The target is superoxide dismutase, with this sequence: MNSMILHELYFDGLGAEGEADRALREALARDFGSVDRWRTEFVAMGKAMGGGSGRVLLLTYSHRDRKLVNQWAADHTHSVAGATPILALDMYEHSYHLDYGAAAAKYVDAFMENINWTNVARLHQAHAR

The starting design is an 83-residue minibinder: DENKEVLRIALAHVRRFRREVAAAGDSPSARRAIRGYDALRDELESALREPSVDDASAKEIISKIFKGMREIGPDAYIAIYYN

The site is largely helical, with a hydrophobic patch formed by target residues Y10, F11, L14, Y107, A110 and F111 and charged groups at E17, D90 and K106. The binder's first helix runs from target K106 past Y107 to D90 and H7, while its third helix covers target L14 and F11 and reaches M4. All structures and outcomes here are model predictions, so experiments could show different effects on binding. Each mutant is made from the running best, initially the starting design, and compared with it.

## Mutant 1: N3D

The change N3D, in the first helix, is computed to be neutral. The asparagine's hydrogen bond to target K106 becomes a salt bridge from aspartate. One polar link may be worth about as much as the other here, and the starting design remains the running best.

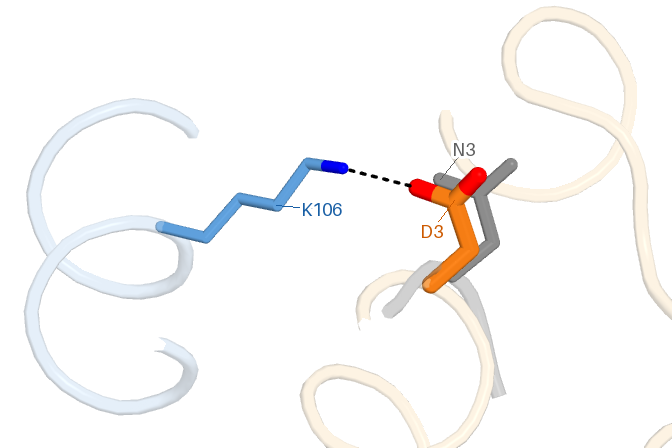
N3D beside target K106, with the old side chain in gray, the new one in orange and the target in blue. The close-ups each come from a single predicted structure, whose polar contacts are dashed; a bond that most other predictions lack is treated as absent in the text.

## Mutant 2: R70M

R70M, in the third helix, is inferior by the score. Arginine lies against target L14 and forms a salt bridge with target E17, whereas the methionine mutant cannot be placed reliably. Methionine offers a long nonpolar chain without the charge, so losing the ion pair is a plausible cause. R70 stays.

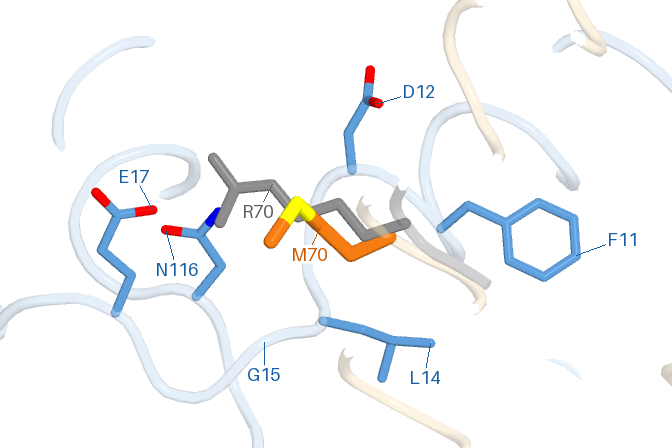
R70M with target F11, L14, E17 and their neighbors.

## Mutant 3: D55L

With D55L in the third helix, the score is essentially unchanged. Aspartate only grazes target K106, and leucine finds no lasting partner, while binder E5 loses its contact with target A103. A hydrophobic side chain probably has little to bury this far out, and the change is dropped.

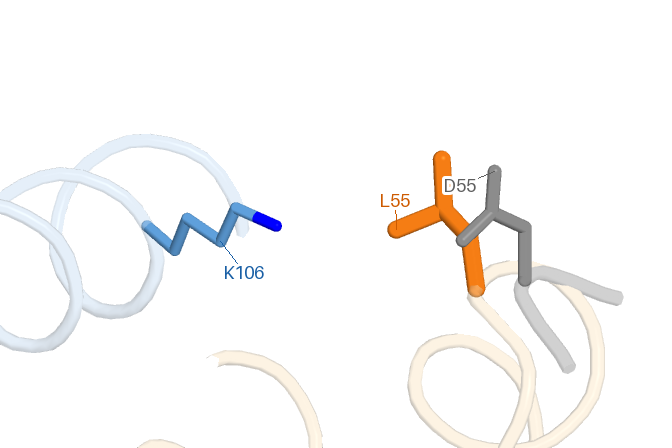
D55L near target K106.

## Mutant 4: S63A

S63A, also in the third helix, is computed to be favorable. Serine and alanine both just brush target N114, so the contacts do not explain the gain. Alanine's greater preference for helices may steady this part of the binder. The mutant becomes the running best.

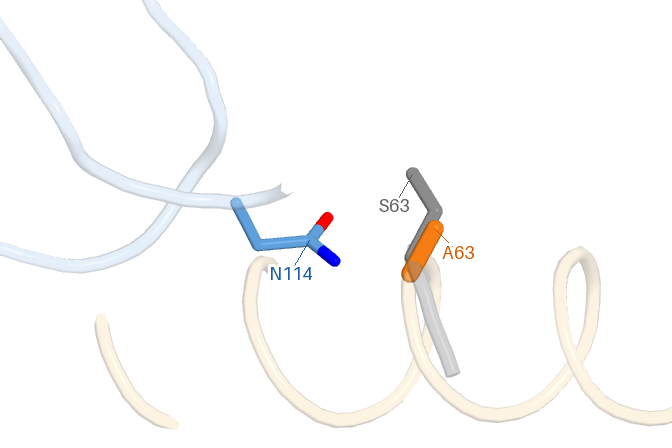
S63A next to target N114.

## Mutant 5: N83Q

Changing the binder's C-terminal residue, N83Q, leaves the score about level. Neither amide holds a contact with the target from this loop. Binder R16 loses its hydrogen bond to target H7 at no evident cost, and N83 is retained.

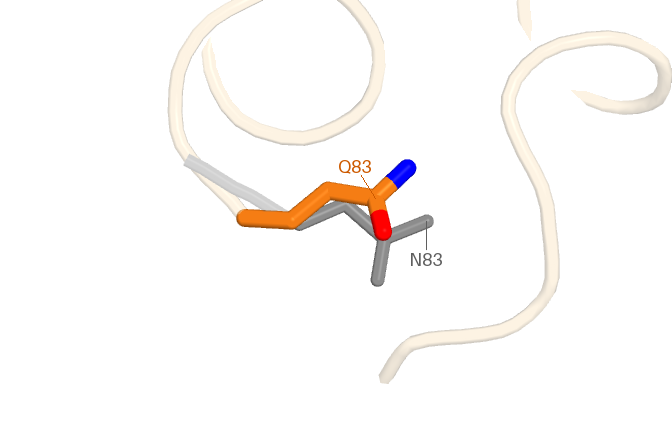
N83Q, with no target residue near enough to be drawn.

## Mutant 6: N3E

N3E scores on a par with the running best. Glutamate makes only glancing contact with target K106, where asparagine makes a hydrogen bond, and binder E5 comes away from target Y100. Together with N3D, this suggests that the exact link from position 3 matters little. N3 stays.

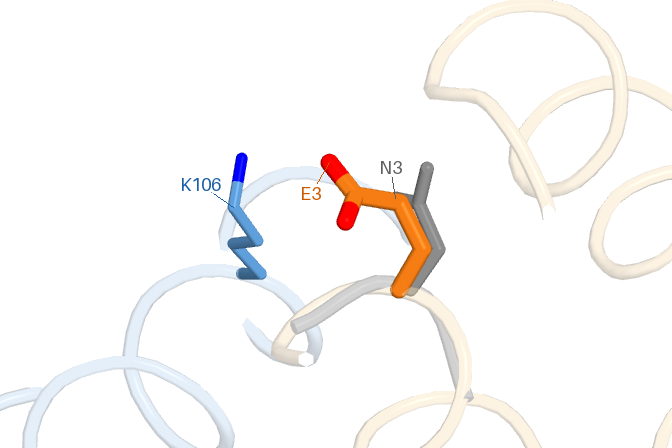
N3E alongside target K106.

## Mutant 7: R16M

In the first helix, R16M is computed to be unfavorable. Arginine does three jobs on the target: it donates a hydrogen bond to H7, pairs with D90 and rests on Y92. Methionine keeps only the last. Contacts from binder V6 to target A103 and from binder H13 to target D90 also disappear. Removing a positive charge near the aspartate may be the main cost, and the change is not kept.

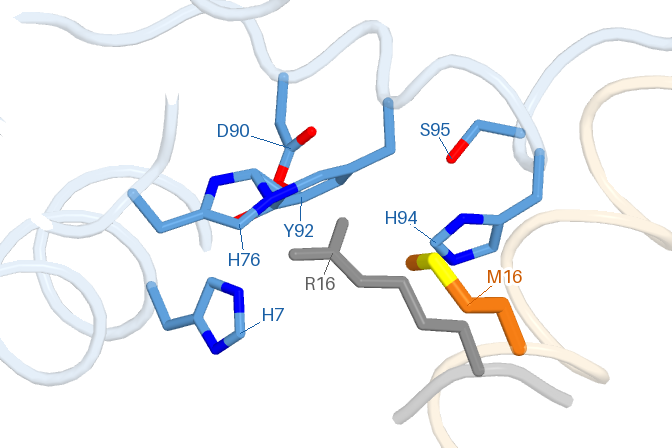
R16M among target residues including H7, D90 and Y92.

## Mutant 8: F66E

F66E, in the third helix, is far inferior by the score. The phenylalanine nestles among target L14, Y107, A110, F111 and N114, and with glutamate there is no trustworthy model of the complex. Burying a carboxylate means stripping away its water, a cost this mostly nonpolar surface probably cannot repay. F66 remains.

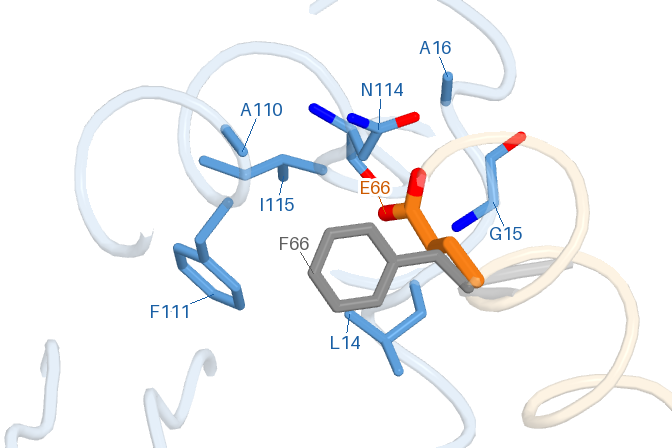
F66E laid onto the earlier design's pose, with target residues including L14, A110, F111 and N114.

## Mutant 9: R16K

The R16K mutant roughly ties with the running best. Like methionine, lysine touches target Y92 without arginine's links to target H7 and D90, so those particular bonds appear dispensable. Lysine may fare better than methionine because its charge still attracts D90 at a distance, although a new hydrogen bond from binder Y81 to target S3 could also compensate. R16 is kept.

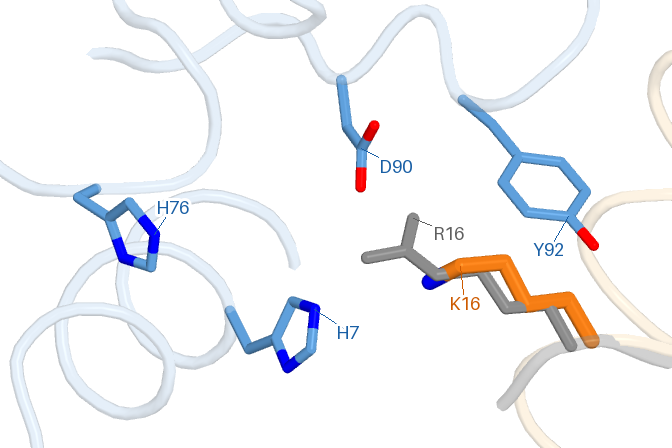
R16K with target H7, H76, D90 and Y92.

## Mutant 10: Y81I

Y81I, at the end of the third helix, is computed to make little difference. Isoleucine leans on target M4 as tyrosine does, which suggests that this contact needs nonpolar surface more than an aromatic ring. The running best keeps Y81.

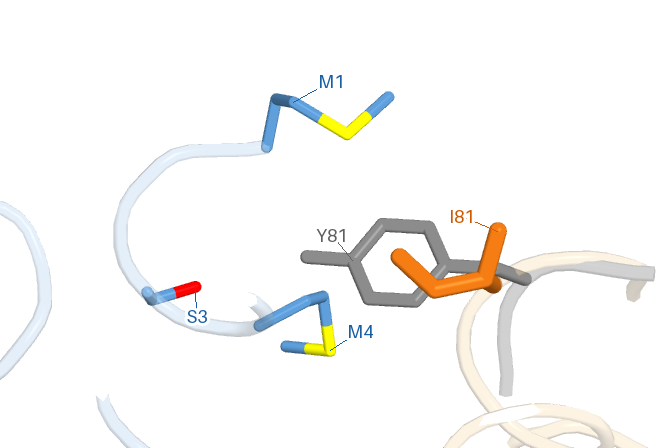
Y81I beside target M1, S3 and M4.

## Mutant 11: F66T

F66T is computed to be strongly unfavorable. The ring's contacts across the target's hydrophobic patch give way to a complex whose arrangement is uncertain. Because threonine is uncharged, charge alone cannot account for both results at this position. The likelier common cause is the loss of a large hydrophobic side chain, and F66 stays.

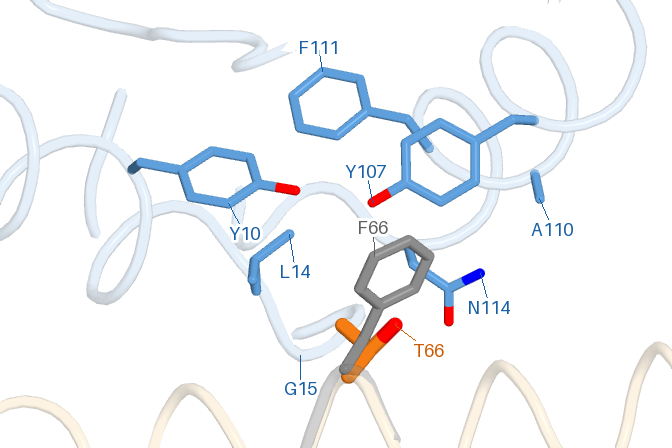
F66T superimposed on the earlier design's pose, with target residues including L14, Y107, A110 and F111.

## Mutant 12: E2D

Shortening a side chain in the first helix with E2D has no clear effect on the score. In the running best, glutamate lies against target A102, while aspartate lies against target K106 instead. This end of the helix seems able to trade one peripheral contact for another. E2 is retained.

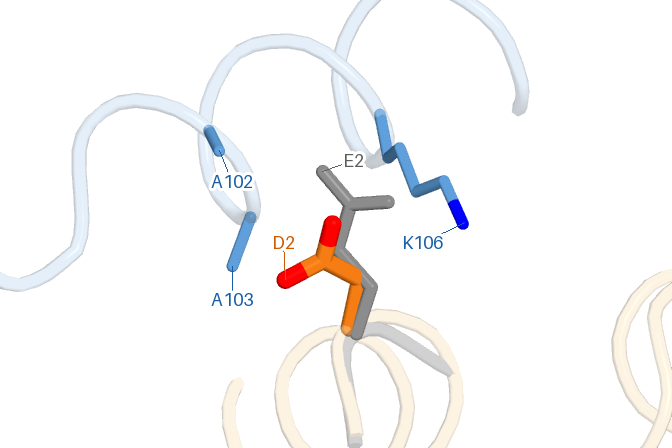
E2D near target A102, A103 and K106.

## Mutant 13: E20H

E20H, farther along the first helix, gives a mutant that is inferior by the score. Glutamate forms a hydrogen bond with target H7, which the new histidine hardly reaches, and binder E5 loses contact with target Y100. A flexible carboxylate is probably the better partner for the target's imidazole ring. E20 stays.

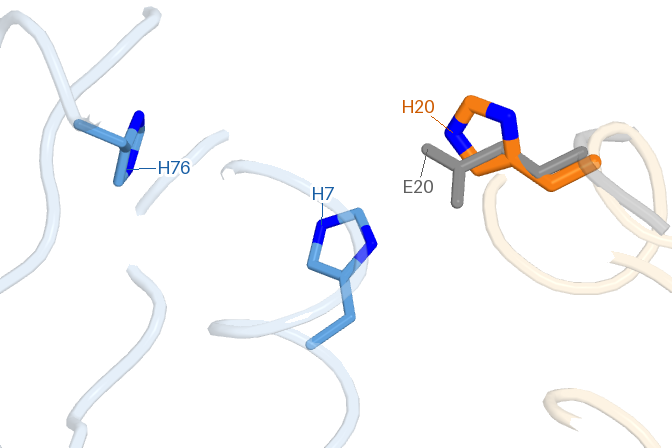
E20H with target H7 and H76.

## Mutant 14: Y77I

Y77I, in the third helix, is far superior by the score. In the running best, tyrosine contacts target M4 and E8. Isoleucine keeps both and adds target H7 and F11. Binder Y81 also settles against target S3 and forms a hydrogen bond with it, while binder R16 gives up its bond to target H7.

A smaller side chain can thus touch more of the target. Perhaps the compact, branched isoleucine lets the helix seat more snugly than the long phenol does. This mutant, carrying S63A and Y77I, becomes the running best.

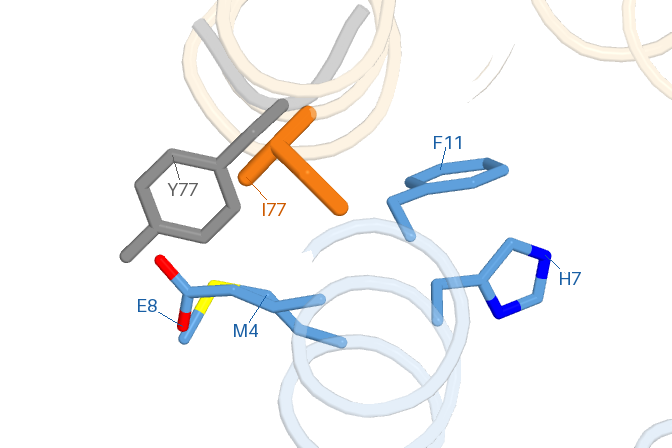
Y77I among target M4, H7, E8 and F11.

## Mutant 15: F17R

The first-helix change F17R is computed to be highly unfavorable. Phenylalanine sits against the rings of target H7, Y10 and F11. Arginine keeps F11 and makes a salt bridge with target E8, but the surrounding contacts shift. Binder F66 loses target A110 and F111, and binder M69 moves from target L14 to F11.

New links from binder H13 to target Y10 and from binder Y81 to target E8 do not rescue the mutant. The added ion pair seems a poor exchange for a disturbed hydrophobic core, and F17 is kept.

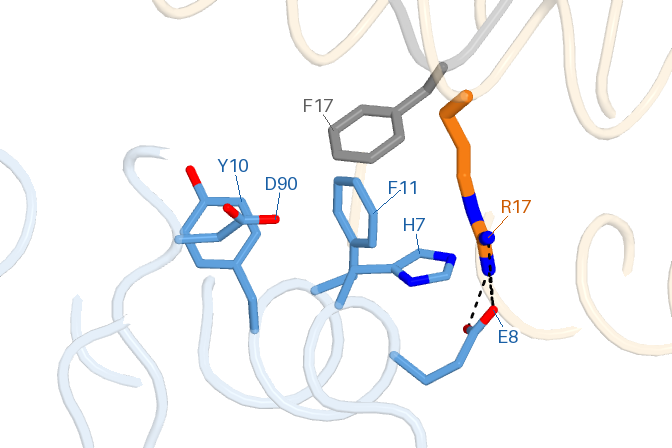
F17R with target H7, E8, Y10, F11 and D90.

## Mutant 16: A63T

A63T is about equal to the running best by the score. Threonine, like alanine, only skims target N114, and binder R70 gains a contact with target D12. Threonine is less suited to helices, so helix preference is at most part of the story at this position. A63 is carried forward.

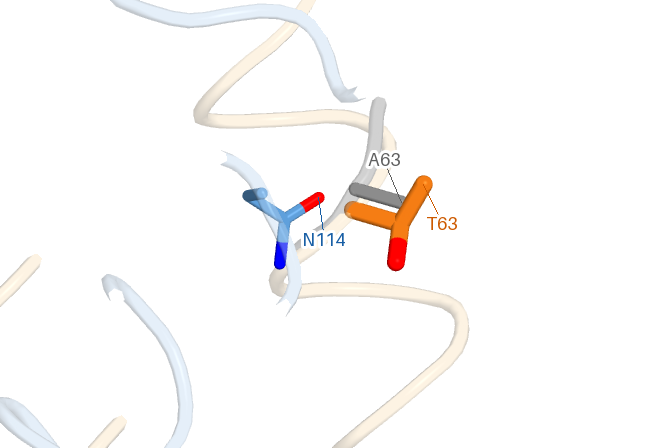
A63T beside target N114.

## Mutant 17: G73F

With G73F in the third helix, the design is greatly inferior by the score. Glycine lies just within reach of target F11, and the phenylalanine mutant has no dependable placement on the target. A faint contact need not mean spare room: the helix probably passes too close to fit a ring here. G73 remains.

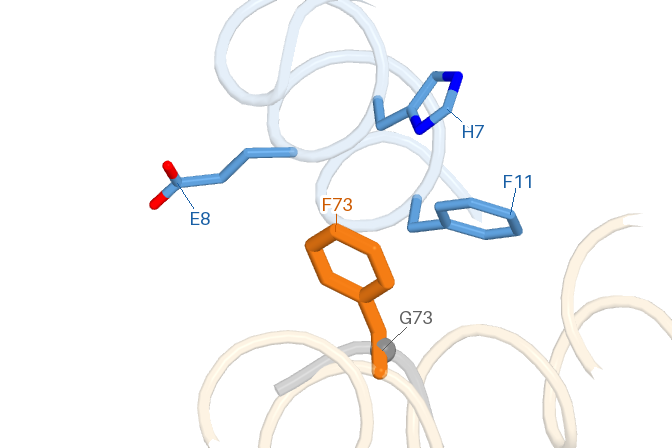
G73F near target H7, E8 and F11.

## Mutant 18: A10L

A10L, in the first helix, is superior by the score. Alanine scarcely reaches target Y107, whereas leucine rests against it. Binder V6 loses its own contact with that tyrosine, and binder H13 loses a hydrogen bond to the backbone of target D90. Better nonpolar coverage of the ring apparently outweighs both losses, and the change joins the running best.

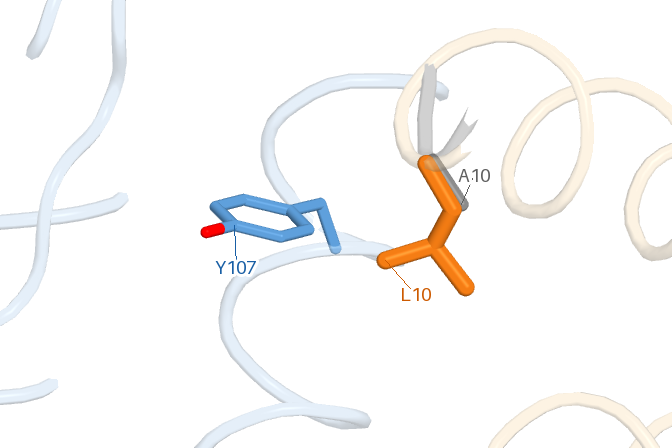
A10L next to target Y107.

## The overall best

The best design combines A10L, S63A and Y77I. It is far superior to the start by the score, and its interface is predicted with confidence.

Its sequence is: DENKEVLRILLAHVRRFRREVAAAGDSPSARRAIRGYDALRDELESALREPSVDDASAKEIIAKIFKGMREIGPDAIIAIYYN

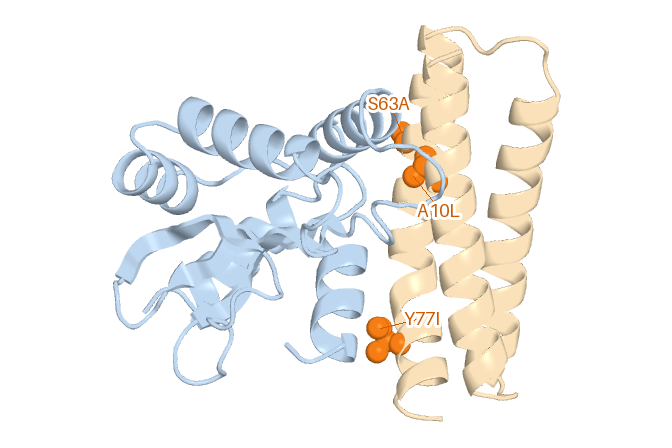
The whole final complex, with the target in pale blue, the binder in pale orange and the side chains that differ from the start as orange spheres.

## What this target wants

The predictions favor a hydrophobic center with side chains sized to fit. Binder F66 covers the patch around target L14, Y107 and F111, and binder F17 meets target H7, Y10 and F11. Around them, the preferred binder residues are a compact isoleucine at 77 and a leucine at 10, long enough to reach target Y107. At 63, alanine is favored over serine, and threonine does about as well as alanine.

At the rim, the predictions favor charged partners on the binder: arginine at 70 for target E17, arginine or lysine at 16 near target D90, and glutamate at 20 for target H7. Binder positions 2, 3, 55, 81 and 83 tolerate the substitutions tried but gain nothing clear from them.

For predicted binding, the changes most worth avoiding are a charged or small polar residue in place of binder F66, an arginine in place of F17, and a bulky ring in place of G73. Replacing the charged residues at binder positions 16, 20 and 70 with the largely neutral ones tried carries a smaller but clear computed cost.